Substitutions in a nanobody designed against sarcosine oxidase subunit gamma

The target is the gamma subunit of sarcosine oxidase from Rhodobacterales, or possibly one domain of it. The site is a patch of short strands and adjoining loops, mixing nonpolar and charged side chains.

Target sequence: MTDLIPTTAFGTTTARTATHGALSMAEDVTTALASVALRRGADVPVPLGLPLPGPGGWAGADGAMAVCMGPDQWLILGADGAGGDFAADIAAAAPDCSVTEQTDGWVILDIRSKDDADGAPMAELLTRLVNLDPATLAPGRATRSQTGHLGIIALRLAPDRLLLLGLRSAAESLWQHLDGTLRRLAVPR

Starting nanobody (VHH, 124 residues): DVQLVESGGGLVQPGGSLRLSCAYSGSTRTISFVDWYRQAPGKERELVAGILVLKIFSADSTNYADSVKGRFTISRDSAKNTVYLQMNSLKPEDTAVYYCNAIRFNGPDTYNYWGQGTQVTVSS

Predicted complex (target, then binder):
């Protein structure tokens, strides 16, 4: 029963948060991650009832999400699984795949905009972070990119909600870059 | 496949309230987002409100057209696979057929499922 309690990507027990104007950013500390790679000849699994997506977008099922990482490779996210054995749960549903626990390798940042009726605050953020045409990261889309020379996976969940996945080893640098960007966006021109 | 049934439409006086329901069934676990649209006679269908129904994170994400913000509230009951649109302070210009649209994101593809619509009439 008493496994180690997961620590945040910043070495604390309390999720980090920041708010600047219409935008807020919070670390997600409860979501678990596992990678799935097909072994030769394996069928594509449907872990947690979730059909696995192709490149350029994400797929979701109830308490789970997936993003394509490359040919026959995915990252699976599961709700409230960070303190458990998420990879074992995925592996049970994907017996012919290589499944690896990933929770402690990533930082998950949940960025939300307030009063975002048309997605304008989020679109402005996206142009500053990754220099993308906003249409290429519409809701349902996901991409691997970089911001401030730091690798990320960006998932547009909704007009007002963006999820960023980064390497845990770069979490502080990523946070400081994003916090600075949010701060600059909050300053009137 | 996903099937959607809207209900709760009707005739109401200006200033009144209605609550629309969208019940979706079938392959529902993979539905990520639900929108309400409306279409008045002779006009194009327009987005009214949307809600992220994917329950991996702690809070819902909702969005609203400017014309309904502050008057309409979208919500859900995940136990019943039902999304609601609470419409308050109704105006004659809210008169339309209201459609529920369920969206499955299976990146990069997007799949849309539509209900038959329910009529809302706001008239003195």

All structures and binding outcomes here are a model's predictions, and none comes from an assay. Numbering is sequential along each chain, not by an antibody scheme. Substitutions are always in the binder, and each variant is compared with the parent sequence, the best design up to that point.

1. What happens with Val34 to Met and Ile56 to Leu? Val34 in CDR1 has no steady contact, while Ile56 in CDR2 packs against target Gly63 to Met65 and Leu77 to Ala79. Result: The variant is computed to be unfavorable. Leu56 keeps only the first stretch, Met34 makes no steady contact either, and binder Arg29 loses its salt bridge to target Asp62. Leucine's different branching may fit less well, though Met34 could contribute.

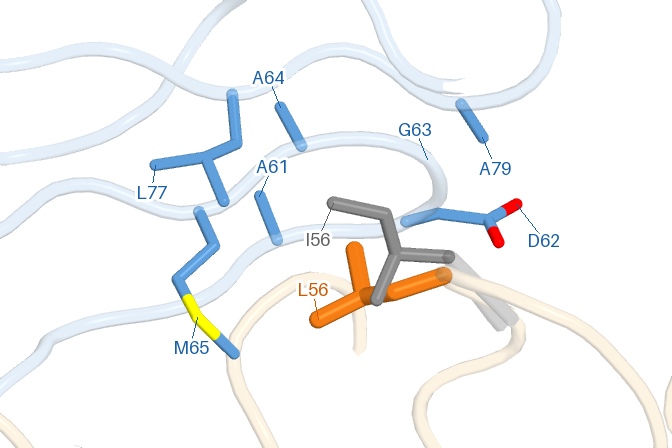
Ile56 to Leu, with the old side chain in gray, the new in orange, and target residues including Gly63, Met65 and Leu77 in blue. In every panel, a dashed line is a polar contact in that particular model; the description keeps to bonds found in a majority of the models.

2. How about Arg29 to Leu with Ala59 to Glu? Arg29 in CDR1 forms a salt bridge with target Asp62 and hydrogen bonds to the Leu48 backbone. The backbone of Ala59 in CDR2 bonds to target Arg161. Result: The model finds this variant less likely to bind. Leu29 retains only a backbone bond to Asp62, while Glu59 gains a salt bridge to target Arg112. That gain apparently cannot replace arginine's polar contacts.

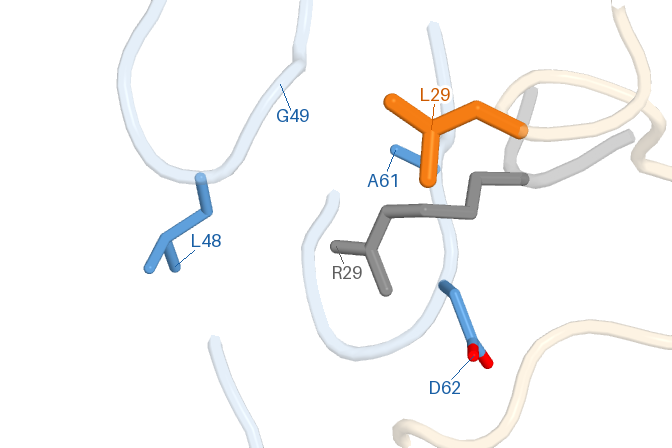
Arg29 to Leu near target Leu48, Gly49 and Asp62.

3. What follows from Thr30 to Leu and Phe57 to Tyr? Thr30 in CDR1 grazes target Gly49, Pro51, Gly60 and Ala61. Phe57 in CDR2 lies against target Asp28, Met65, Leu157, Arg161 and Leu163. Result: The pair is predicted to be beneficial and becomes the parent sequence. Tyr57 keeps most of the packing and hydrogen bonds to target Asp28 and Thr31, while Leu30 still makes only light contact. The added hydroxyl may help, but neither substitution is tested alone.

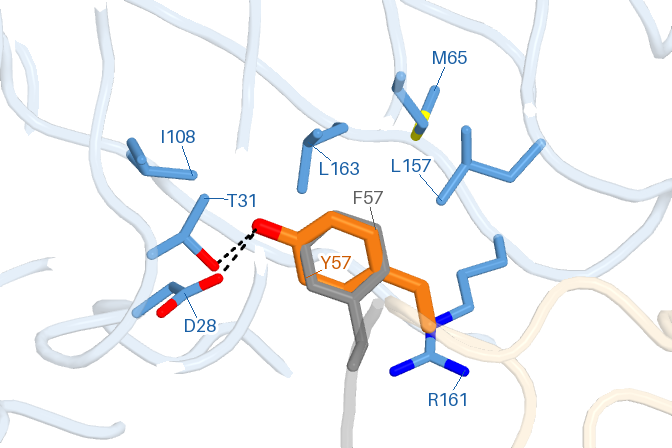
Phe57 to Tyr among target Asp28, Thr31, Met65 and Leu157.

4. Where do Lys55 to Tyr and Ala59 to Glu lead? Lys55 in CDR2 packs on target Asp62 and shares a backbone bond with it. Ala59 now only brushes target Arg112 and Arg161. Result: The change is predicted to be neutral, so the parent sequence stays. Tyr55 preserves the Asp62 contacts, and Glu59 forms a salt bridge to Arg112 and a backbone bond to Arg161. Such a bridge may be worth little once both charges have shed their water.

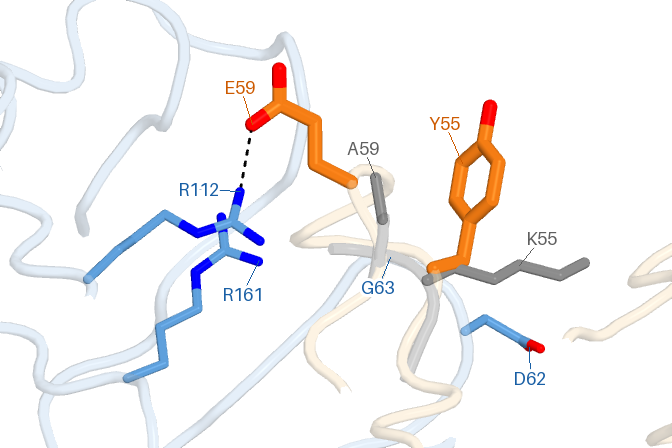
Lys55 to Tyr and Ala59 to Glu beside target Asp62, Arg112 and Arg161.

5. What of Arg29 to Lys with Gly107 to Arg? Arg29 bonds to the backbone of target Leu48 and Gly49 and pairs with Asp62. Gly107 in CDR3 bonds backbone to backbone with target Trp58. Result: The calculation strongly disfavors the variant, and no reliable pose emerges. Lysine keeps the charge but lacks arginine's fan of hydrogen bond donors, and a long side chain at 107 may crowd the target. Either could be responsible.

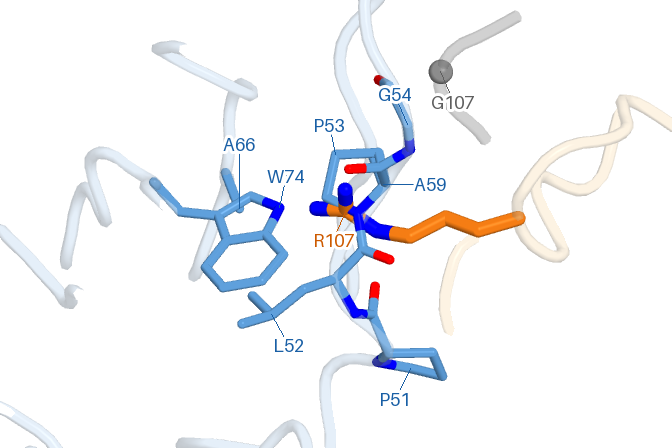
Gly107 to Arg, laid onto the parent's pose, near target Pro51 to Gly54.

6. How do Leu54 to Pro and Tyr57 to Thr fare? Leu54 in CDR2 rests on target Trp58, Gly60, Ala61 and Met65, and Tyr57 contacts Met65, Leu157 and their neighbors. Result: Together they are predicted to be deleterious. Pro54 keeps only Gly60 and Ala61, Thr57 trades ring packing for hydrogen bonds to target Asp110 and Arg161, and binder Arg29 loses Asp62. The smaller side chains probably leave nonpolar surface uncovered.

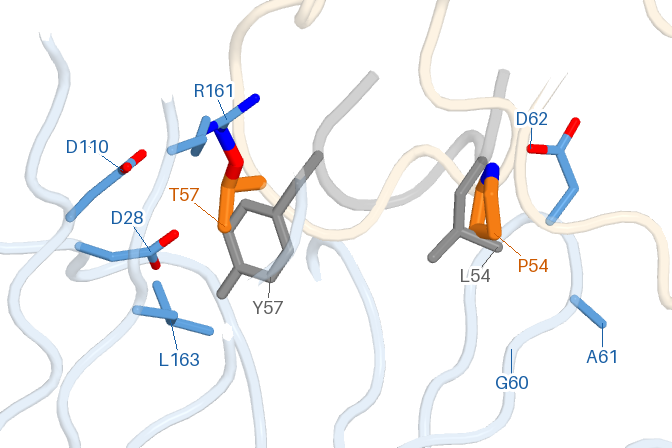
Tyr57 to Thr and Leu54 to Pro near target Gly60, Ala61, Asp110 and Arg161.

7. What comes of Phe33 to Ile and Pro108 to Ala? Phe33 in CDR1 packs on target Ala158 and Pro159, and Pro108 in CDR3 on target Gly54. Result: The variant is about as likely to bind, by the model, and is not kept. Ile33 only skims target Pro139 and Leu157, while Ala108 gains a backbone bond to target Pro55. Either both positions are tolerant, or a loss and a gain cancel.

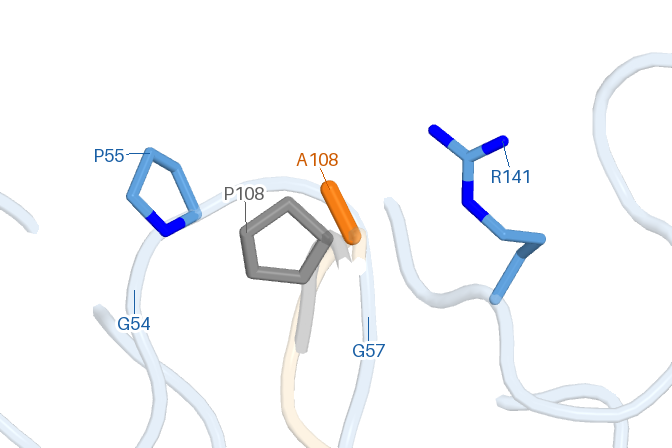
Pro108 to Ala beside target Gly54, Pro55 and Arg141.

8. And Ile56 to Gln with Tyr57 to Phe? Ile56 packs on target Gly63 to Met65 and Leu77 to Ala79, and the Tyr57 hydroxyl reaches target Asp28 and Thr31. Result: This is computed to be favorable and becomes the parent sequence. Gln56 hydrogen bonds to the backbone of target Ala61 and Gly63, while Phe57 packs on Met65, Leu157 and Arg161. The salt bridge to target Asp62 passes from binder Arg29 to Lys55. Glutamine's amide plausibly suits the exposed backbone of this turn, and the tyrosine hydroxyl proves dispensable here.

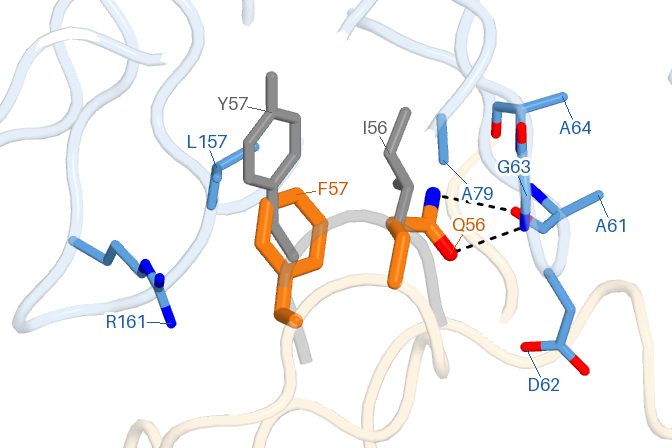
Ile56 to Gln and Tyr57 to Phe with target Ala61, Gly63, Leu157 and Arg161.

9. What is the effect of Leu52 to Tyr and Gly107 to Tyr? Leu52 in CDR2 lightly touches target Leu157 and Arg161, and Gly107 has its backbone bond to target Trp58. Result: The variant is far less likely to bind, by the model, which cannot place it with confidence. A ring at 107 may obstruct the close approach of the two backbones, although added bulk at 52 could also interfere.

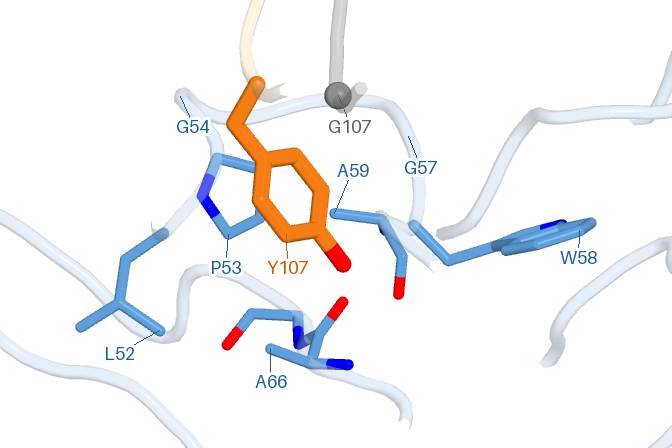
Gly107 to Tyr, overlaid on the parent's pose, near target Pro53, Gly54 and Trp58.

10. What about Phe105 to Val and Asn106 to Thr, both in CDR3? Phe105 covers target Trp58, Pro139 and Gly140, while Asn106 grazes Pro51 to Pro53, Trp58 and Ala59. Result: The pair is predicted to be strongly deleterious. Val105 keeps Trp58 and gains a backbone bond to target Gly60, but loses Pro139 and Gly140. Thr106 remains marginal. The likely cost is the ring that spanned two parts of the target.

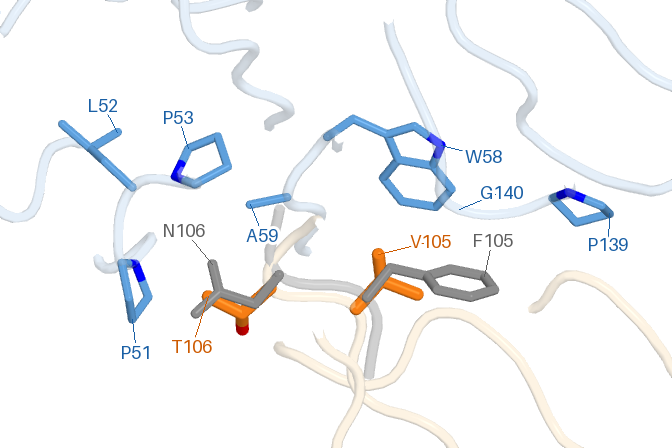
Phe105 to Val and Asn106 to Thr around target Trp58, Pro139 and Gly140.

11. How does Ala59 to Glu combine with Gly107 to Asp? The backbones of these residues bond to target Arg161 and Trp58, respectively. Result: The combination is computed to be very unfavorable and yields no trustworthy pose. Since Glu59 is tolerated in variant 4, suspicion falls on Asp107, which would press a charge against the target's backbone.

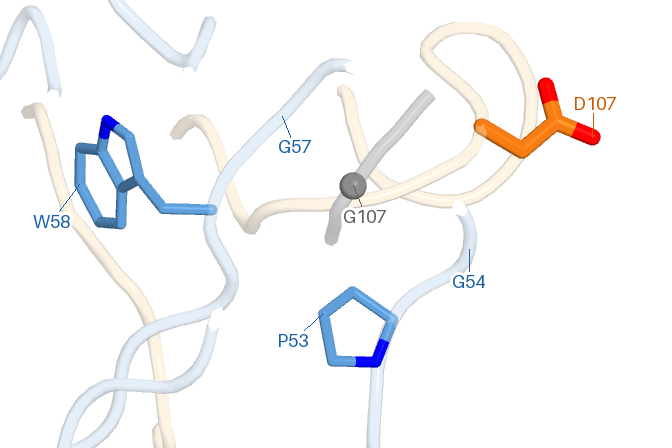
Gly107 to Asp, placed on the parent's pose, beside target Pro53, Gly54, Gly57 and Trp58.

12. What do Arg29 to Lys and Leu54 to Arg bring? Arg29 bonds to the backbone of target Leu48, Gly49 and Asp62, and Leu54 packs on target Trp58, Gly60 and Ala61. Result: The variant is heavily disfavored by the calculation, and its position on the target is uncertain. Arg54 would put a charge on a nonpolar patch, and Lys29 may not sustain the backbone bonds.

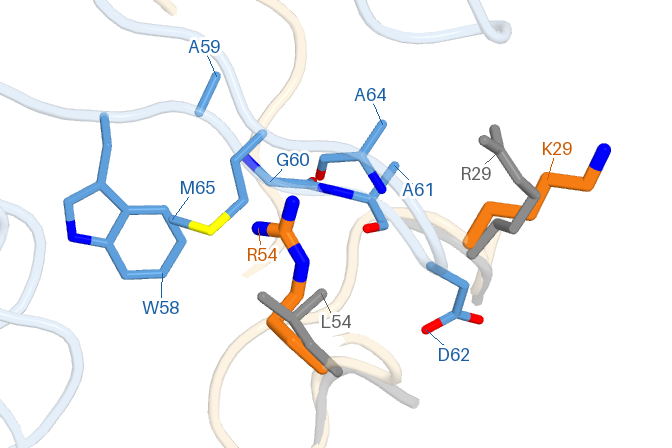
Leu54 to Arg and Arg29 to Lys, laid onto the parent's pose, near target Trp58 to Asp62.

13. What happens with Phe57 to Gly and Phe105 to Ser? Phe57 sits on target Met65, Leu157 and Arg161, and Phe105 on Trp58, Pro139 and Gly140. Result: Binding becomes much less likely, by the model, with no dependable pose. Removing both rings presumably strips away much of the buried nonpolar surface, in line with variants 6 and 10.

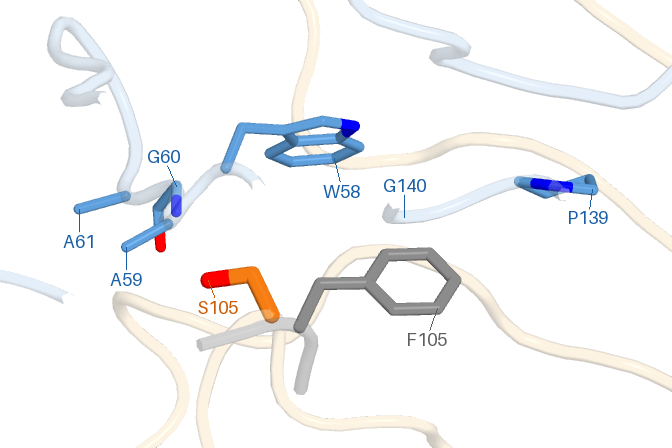
Phe105 to Ser, overlaid on the parent's pose, near target Trp58, Pro139 and Gly140.

14. How does Arg29 to Lys fare alongside Ser32 to Tyr? Arg29 holds the backbone of target Leu48, Gly49 and Asp62, and Ser32 in CDR1 lies against target Trp58. Result: The change is predicted to be severely deleterious, leaving the pose unresolved. Tyrosine may be too large beside Trp58. Lys29 again accompanies a large setback, but always with a second substitution, so its share is unknown.

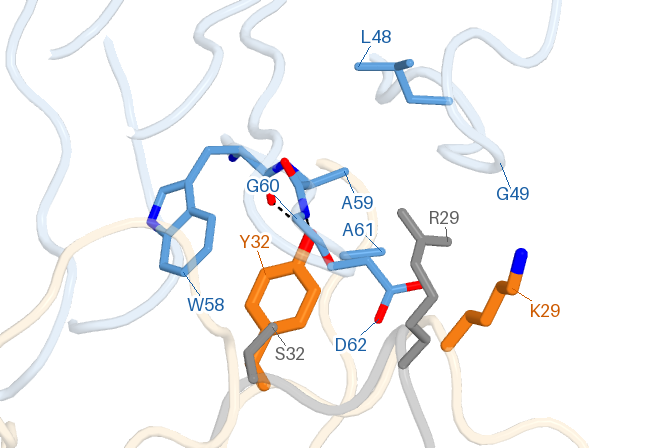
Arg29 to Lys and Ser32 to Tyr with target Leu48, Gly49, Trp58 and Asp62.

15. What follows from Asn106 to Ser and Pro108 to Gly? Asn106 brushes target Pro51 to Pro53, Trp58 and Ala59, and Pro108 packs on target Gly54. Result: The calculation neither favors nor disfavors the pair, and the parent sequence remains. Both new residues make only glancing contacts, so these side chains seem to contribute little. That also points to Val105 as the problem in variant 10.

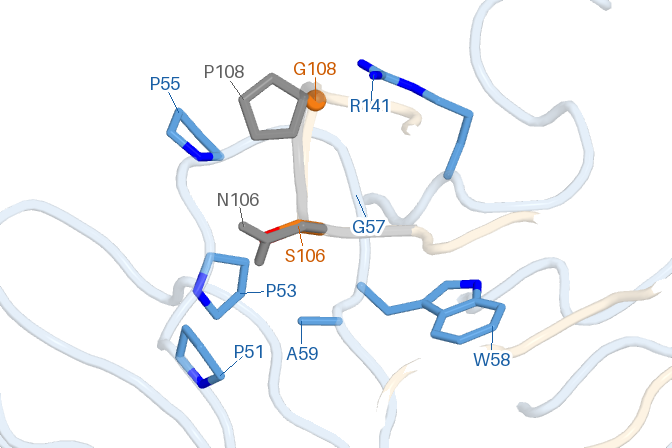
Pro108 to Gly and Asn106 to Ser near target Pro53, Pro55 and Trp58.

16. What of Leu30 to Arg with Gly107 to Ser? Leu30 now packs on target Pro51 and Ala61, and Gly107 bonds to the backbone of target Trp58. Result: The variant is computed to be highly unfavorable and has no convincing placement. Arg30 would bring charge to a nonpolar contact. Even serine may be too much at 107, through crowding or because the loop needs a backbone shape that glycine adopts most easily.

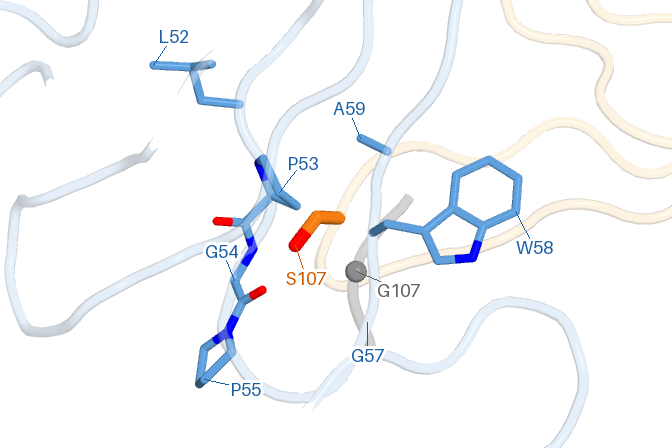
Gly107 to Ser, placed on the parent's pose, beside target Pro53, Gly54 and Trp58.

17. Where do Phe57 to Glu and Arg104 to Leu lead? Phe57 packs on target Met65, Leu157 and Arg161, while Arg104 in CDR3 only grazes target Pro51. Result: The calculation sharply disfavors the variant and settles on no clear pose. Although Arg161 is nearby, a carboxylate probably cannot replace a ring against methionine and leucine. Leu104 may also play a part.

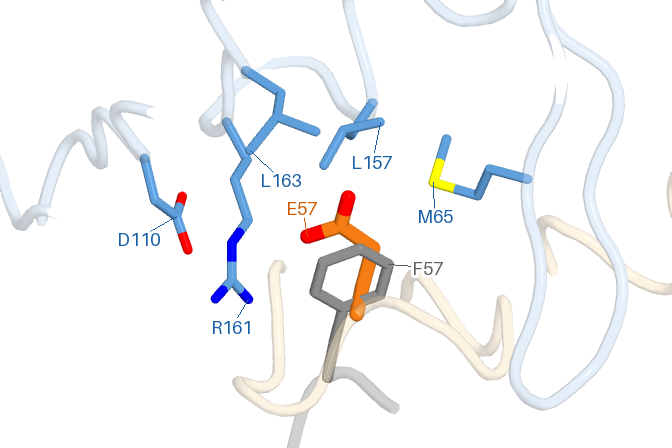
Phe57 to Glu, laid onto the parent's pose, among target Met65, Asp110, Leu157 and Arg161.

The best design is variant 8, which differs from the start by Thr30 to Leu and Ile56 to Gln. It is far more likely to bind than the start, by the model, and its interface is predicted with confidence.

Final sequence: DVQLVESGGGLVQPGGSLRLSCAYSGSTRLISFVDWYRQAPGKERELVAGILVLKQFSADSTNYADSVKGRFTISRDSAKNTVYLQMNSLKPEDTAVYYCNAIRFNGPDTYNYWGQGTQVTVSS

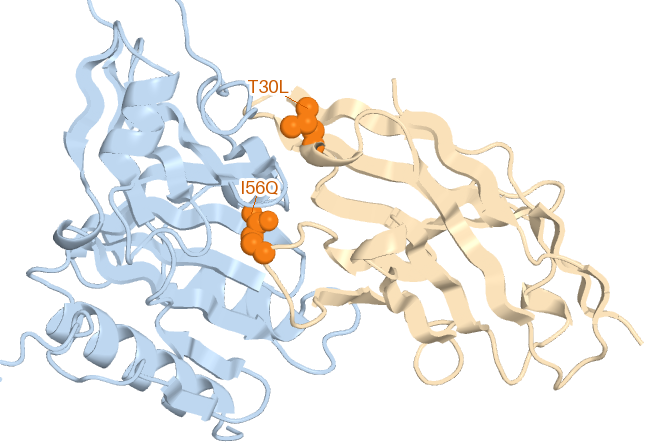
The final complex, with the target in pale blue, the binder in pale orange and the side chains that differ from the start as orange spheres.

What does this target want? Because substitutions come in pairs, the lessons for single positions are inferences. The predictions favor aromatic rings at binder position 57, against target Met65 and Leu157, and at 105, across target Trp58, Pro139 and Gly140. They favor leucine at 54 and 30, on the nonpolar surface around target Trp58, Ala61 and Pro51. Exposed target backbone is best met by Arg29 and Gln56, and by Gly107, where every replacement tried accompanies loss of the pose.

Binder positions 33, 55, 59, 106 and 108 appear more forgiving, and an extra salt bridge from 59 brings no computed gain. The predictions argue against shrinking the rings at 57 and 105, placing charge at 30, 54 or 57, enlarging Ser32, replacing Arg29, or adding any side chain at 107.